Student: How can a nanobody grip a helical surface where acidic side chains sit right beside hydrophobic ones? The target is a bacterial PhoU domain-containing protein.

Target sequence: MKPYIDLPMMADTVQLMLKESLDAFVKEDVAMARKVTKDDQKVDQLLDQIFRELLTYMMQDMRTISRATRVLFISKYLERMADHAVNIAELVIFLVEGKIIRHSKDPQE

Starting nanobody: QVQLQESGGGLVQAGGSLRLSCAASGRTDNIIFMGWFRQAPGKEREFVAAVTLALGSTYYADSVKGRFTISRDNAKNTVFLQMNSLKPEDTAVYYCAGLLKDRSGGSRVYEIYWGKGTQVTVSS

Folding the sequences together gives this model.
């Protein structure tokens, strides 16, 4: 079952995103925060791929439903963790960019 | 484009309360954070409070935690800052800010929009 390859890759990506979002917050590093928001695309792609693979297995053999459902829940929890990392990264962008006077000039002028 | 309009500033005695409002108009669907910064004369602009418009999570600067409460309306177009137990040190121009998230060519693009500010003055 291919999800056993994709799920560990998803977990590694999410773990890196969490570490980088917290480091970006502490260091006020907007570039690192923006990287976290980009890496979320990989997590989204892996979740979609896992979901399609699990659906295929369950349609071919109903005996796989319990295991496939468990894998789906794990992948959903990983996606929620990635969402939290993105929220932290977006907060870093807001806090840091909000203090920079050059970026805060009225764009309507 | 997004426009932000603050209201509710004024003169108040120490220990008093004020409620600030910020209304967003224009392209508001993409706003993910709204919040407040303030700037006192001769000081750098500092963060005060923010709220996420999707989940309603709130964040506060340590100097205002427990005294200020940020909230939003159901339409997520207006945020409020309830300021209680005001101190002379809270005197500043308060600016509403919104963080917009957009997608351009598959990438996330972030931009901050600002209101013009509202004066809050706390007398001793």
């Amino acid at each position: 079952m291919k999800p056993y390859i994709d799920l560990p890759m998803m977990a590694d990506t999410v773990q890196l995103m969490l570490k980088e979002s917290l480091d970006a917050f502490v260091k006020e590093d907007v570039a690192m925060a923006r990287k976290v928001t980009k890496d979320d695309q990989k997590v989204d792609q892996l979740l979609d791929q896992i979901f399609r693979e699990l659906l295929t297995y369950m349609m071919q053999d109903m005996r796989t439903i319990s295991r496939a459902t468990r894998v789906l829940f794990i992948s959903k929890y990983l996606e929620r963790m990635a969402d939290h990392a993105v929220n932290i990264a977006e907060l870093v962008i807001f806090l840091v960019e909000g203090k920079i006077i050059r970026h805060s000039k009225d764009p309507q002028e | 484009q997004v426009q932000l309009q603050e209201s509710g500033g004024g003169l108040v005695q120490a220990g008093g309360s004020l409620r600030l409002s910020c209304a967003a108009s224009g392209r508001t669907d993409n706003i993910i954070f709204m919040g407040w910064f303030r700037q006192a004369p001769g000081k750098e602009r500092e963060f005060v409070a923010a709220v996420t418009l999707a989940l309603g999570s709130t964040y506060y600067a340590d100097s205002v935690k427990g005294r200020f409460t940020i909230s939003r309306d159901n339409a997520k177009n207006t945020v409020f800052l309830q300021m209680n137990s005001l101190k002379p040190e809270d005197t500043a121009v308060y600016y509403c800010a919104g963080l917009l998230k957009d997608r351009s060519g598959g990438s996330r693009v972030y931009e901050i929009y600002w209101g013009k500010g509202t004066q809050v003055t706390v007398s001793s």

Tutor: Covering nonpolar groups generally helps, but burying a carboxylate without a polar partner is costly. Every structure and outcome here is predicted, and none rests on a binding measurement. Each candidate is built from the best design so far, the reference, and compared with it. Numbering is sequential along each chain.

Student: What happens with I32V and G35N in CDR1?

Tutor: The candidate scores far below the starting design. Binder Ile32 originally rests against target Glu90, and binder Gly35 grazes target Phe94. Valine shortens one side chain and asparagine may crowd the ring, but with no reliable pose for the variant, this is inference.

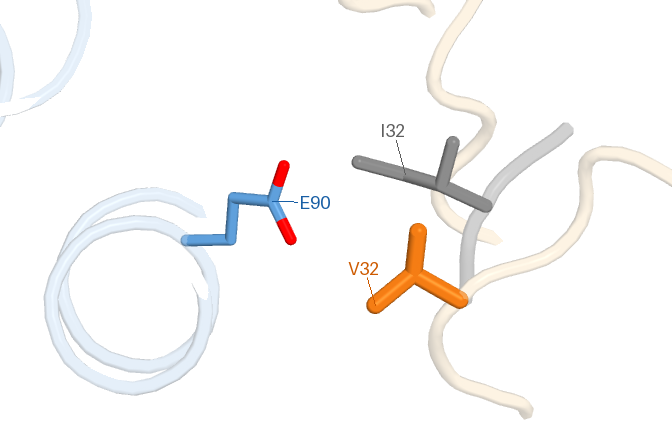
I32V beside target Glu90, with the old side chain gray, the new one orange and target residues blue. Here and below, any dashes link polar atoms that lie close in one sampled model; the description keeps to bonds found in a majority of the models.

Student: And G35S with Y59K?

Tutor: The modelled interface deteriorates sharply, leaving no dependable pose. Tyr59 in CDR2 lies against target Leu91, so lysine brings charge to a nonpolar contact. Serine might also be too large near target Phe94.

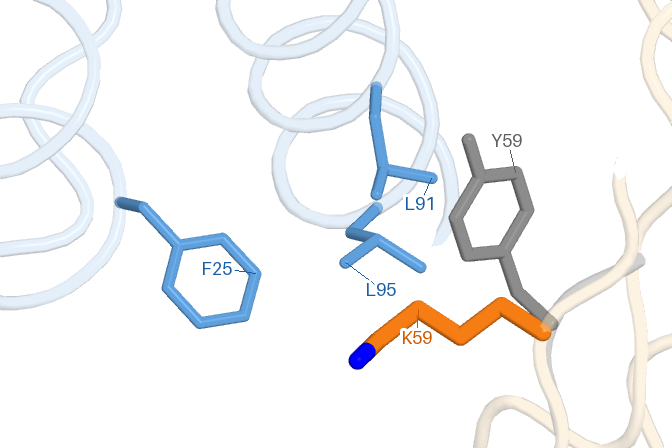
Y59K laid onto the earlier pose, with target Phe25, Leu91 and Leu95.

Student: What about G35E with G106L?

Tutor: This is a much poorer predicted binder, with uncertain placement. Glutamate puts charge near target Phe94. Gly106 in CDR3 hydrogen-bonds through its backbone to target Gln41, and leucine may disfavor the loop shape that allows this.

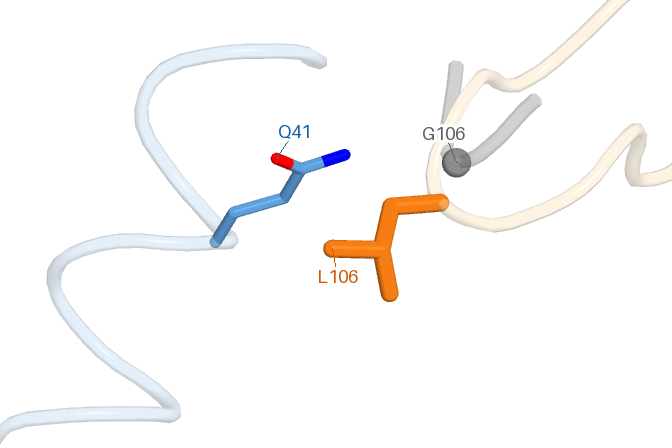
G106L laid onto the earlier pose, with target Gln41.

Student: How do G98W and S107G in CDR3 fare?

Tutor: They are computed to be strongly unfavorable. Binder Gly98 and Ser107 only brush target Phe94 and Gln41, respectively. The new contacts are unresolved, but tryptophan may not fit, and glycine may loosen the loop.

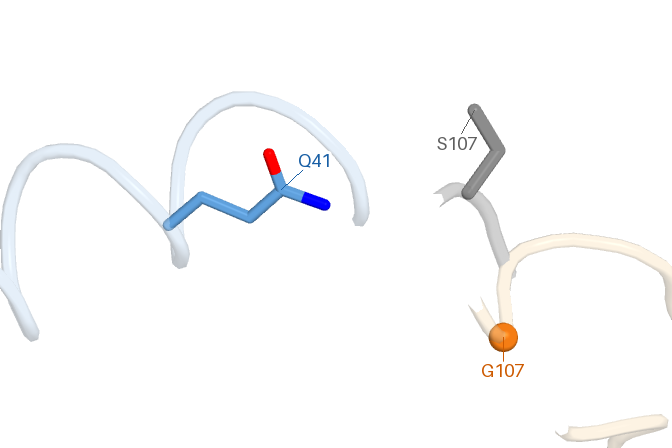
S107G superimposed on the earlier pose, with target Gln41.

Student: What comes of F33Y with Y110S?

Tutor: The pair scores far below the reference and yields no convincing pose. Binder Phe33 lies across target Glu90, Leu91 and Phe94, where an added hydroxyl may be awkward. Binder Tyr110 touches target Thr37, Glu90 and Ile93 and hydrogen-bonds to Glu90; serine probably cannot reach that far.

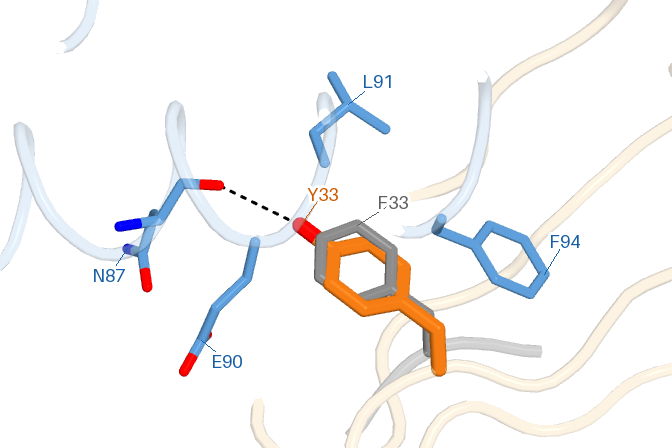
F33Y among target Asn87, Glu90, Leu91 and Phe94.

Student: And S107N with Y110M?

Tutor: The modelled interface deteriorates badly, and the placement is unreliable. Methionine is hydrophobic but cannot donate tyrosine's hydrogen bond to target Glu90. The new asparagine near target Gln41 could also contribute.

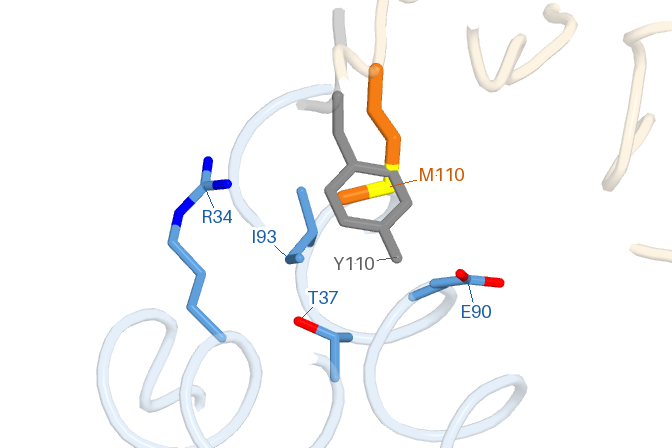
Y110M with target Arg34, Thr37, Glu90 and Ile93.

Student: What do L55F and K101R do?

Tutor: The modelled interface improves, and this candidate becomes the reference. In CDR2, Leu55 has no steady contact, whereas Phe55 just reaches target Asn87. In CDR3, Arg101 keeps lysine's salt bridge to target Glu90, and binder Arg108 gains one to the same residue. Arginine's broad guanidinium group suits a carboxylate, though either substitution could account for the gain.

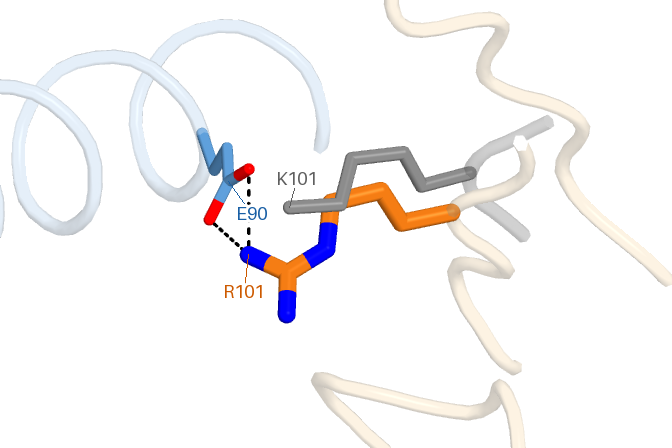
K101R beside target Glu90.

Student: How about L99Y with Y110W?

Tutor: That makes a far poorer predicted binder, without a trustworthy pose. Binder Leu99 sits against target Glu90 and Phe94, and binder Tyr110 also meets Glu90. Enlarging both may overfill this space, and tryptophan lacks the hydroxyl that bonds to the acid.

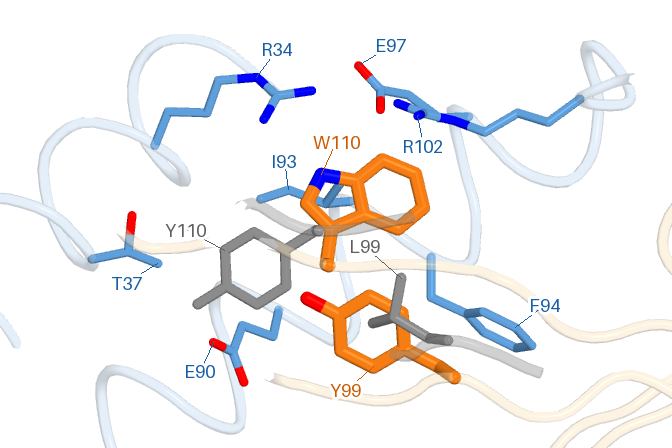
Y110W and L99Y with target residues including Thr37, Glu90, Ile93 and Phe94.

Student: And Y59G with Y110Q?

Tutor: The candidate scores far below the reference, its contacts undetermined. Two rings disappear, one from target Leu91 and one from target Thr37, Glu90 and Ile93. Glutamine can donate a hydrogen bond, but probably replaces little of the packing.

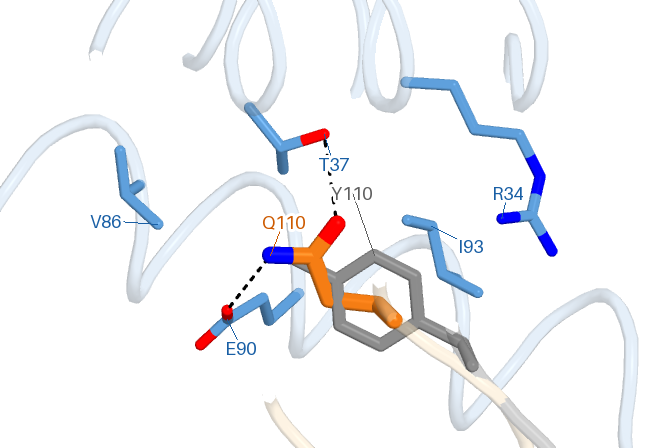
Y110Q with target Arg34, Thr37, Val86, Glu90 and Ile93.

Student: What follows from R101Y and R108H?

Tutor: Together they are computed to be highly unfavorable, and no clear pose emerges. Both binder arginines form salt bridges with target Glu90. Arg108 also pairs with target Asp40, touches Val86 and hydrogen-bonds to the Thr37 backbone. Tyrosine and a mostly neutral histidine would leave those acids without their countercharges.

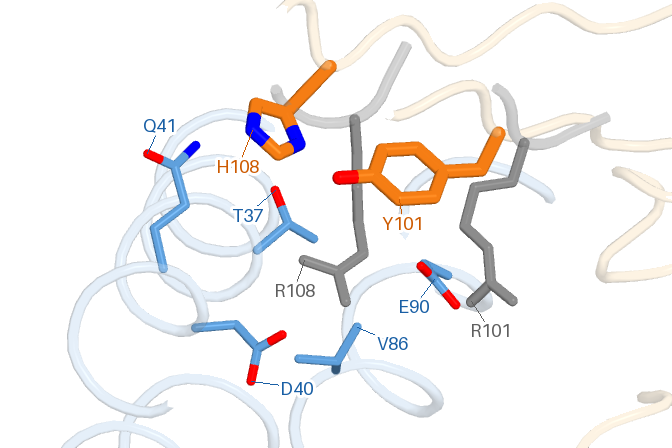
R108H and R101Y with target Thr37, Asp40, Gln41, Val86 and Glu90.

Student: What about F55W with L99V?

Tutor: The modelled interface deteriorates greatly. Valine may fall short of target Glu90 and Phe94, which leucine reaches, while tryptophan may fit poorly near target Asn87. Neither idea can be checked without a credible pose.

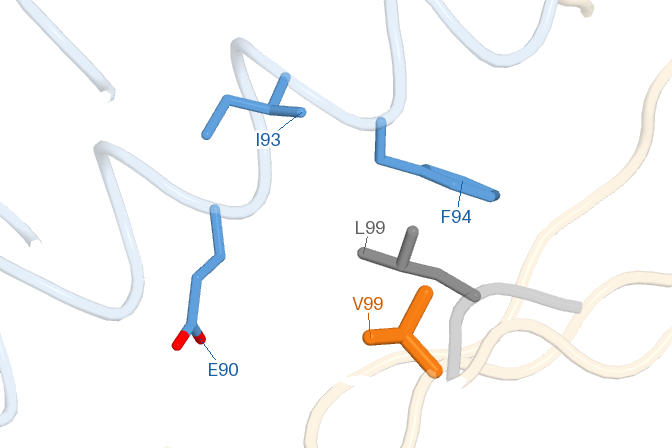
L99V with target Glu90, Ile93 and Phe94.

Student: And Y110T with I112L?

Tutor: It is a much poorer predicted binder, with no settled placement. Threonine is probably too short to reproduce tyrosine's bond to target Glu90. Binder Ile112 leans on target Glu97, and leucine's different branching may disturb that fit.

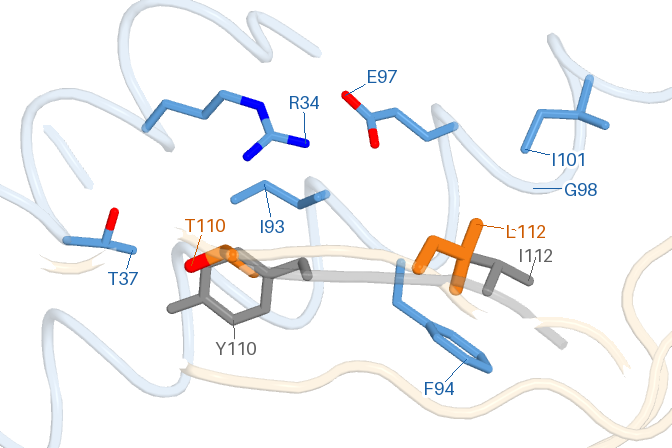
Y110T and I112L with target residues including Thr37, Ile93, Phe94 and Glu97.

Student: How does F33R with G35I fare?

Tutor: It scores far below the reference and cannot be placed reliably. Arginine might seem suited to target Glu90, but the ring it replaces also covers target Leu91 and Phe94. Isoleucine adds bulk where glycine already skims Phe94.

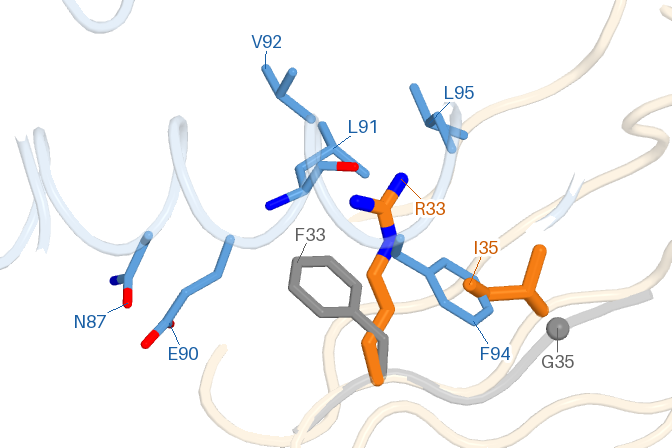
F33R and G35I laid onto the earlier pose, with target residues including Glu90, Leu91 and Phe94.

Student: What happens with F33W and R103Y?

Tutor: This is a better predicted binder and becomes the reference. Binder Trp33 retains the contacts with target Glu90, Leu91 and Phe94, and adds packing on Asn87 and a hydrogen bond to its backbone. Binder Thr52 now hydrogen-bonds to Asn87 too, and binder Phe55 settles against target Asp83 and Asn87, although binder Arg108 loses its bridge to Glu90. Binder position 103 makes no steady contact before or after. The indole, with its larger face and NH donor, is therefore the likelier cause, but its effect is not isolated.

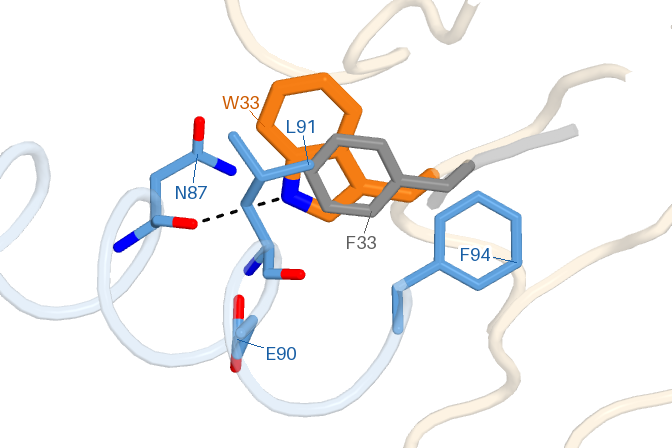
F33W among target Asn87, Glu90, Leu91 and Phe94.

Student: And T52S with E111T?

Tutor: The candidate scores above the reference and replaces it. Binder Ser52 keeps the hydrogen bond to target Asn87 while giving up threonine's packing there. Neither residue at binder position 111 contacts the target steadily. Removing a negative charge might help against an acidic surface, but the contacts do not explain the gain.

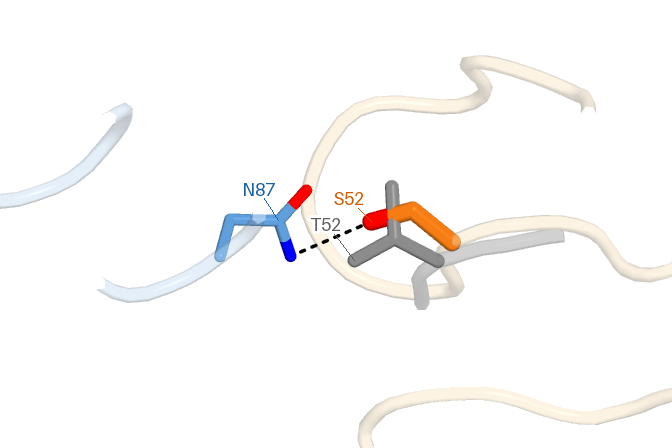
T52S beside target Asn87.

Student: What do L99K and S107T do?

Tutor: The modelled interface deteriorates severely, leaving the pose in doubt. Lysine could pair with target Glu90, but would bring charge to where leucine meets target Phe94. Threonine adds branching to the loop near target Gln41, which may also matter.

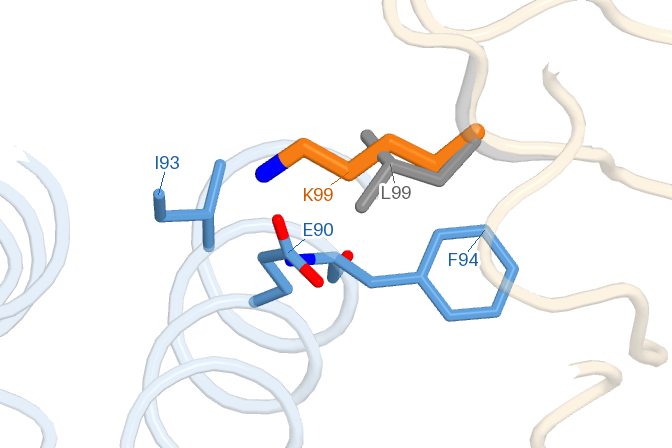
L99K laid onto the earlier pose, with target Glu90, Ile93 and Phe94.

Student: Which design is best overall?

Tutor: The one carrying F33W, T52S, L55F, K101R, R103Y and E111T. It scores far above the start, and its interface is predicted with confidence.

Final sequence: QVQLQESGGGLVQAGGSLRLSCAASGRTDNIIWMGWFRQAPGKEREFVAAVSLAFGSTYYADSVKGRFTISRDNAKNTVFLQMNSLKPEDTAVYYCAGLLRDYSGGSRVYTIYWGKGTQVTVSS

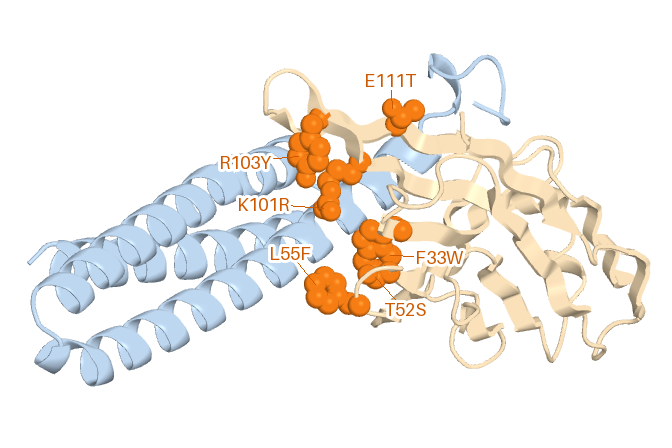
The final complex, with the target pale blue, the binder pale orange and side chains that differ from the start as orange spheres.

Student: So what does this target want from a binder?

Tutor: The predictions favor a nonpolar cover over target Leu91, Phe94 and Leu95, supplied by binder Trp33, Tyr59, Leu99 and Ile112, with framework Phe37 and Phe47. Small binder residues, Ala50 and Ala97, also meet Phe94.

They also favor partners for the polar groups. Target Glu90 takes a salt bridge from binder Arg101 and a hydrogen bond from binder Tyr110, while target Asp40 pairs with binder Arg108. Around target Asn87, the binder offers hydrogen bonds from Trp33 and Ser52, plus the ring of Phe55, which extends to target Asp83 and His84.

On the binder, the predictions argue against enlarging Gly35 or Gly98, replacing Tyr59, Leu99 or Tyr110, removing the positive charges at 101 and 108, or putting charge into the nonpolar cover. Because the substitutions all come in pairs, each warning is an inference, best supported at Gly35 and Tyr110, where varied replacements all accompany much poorer predicted binding.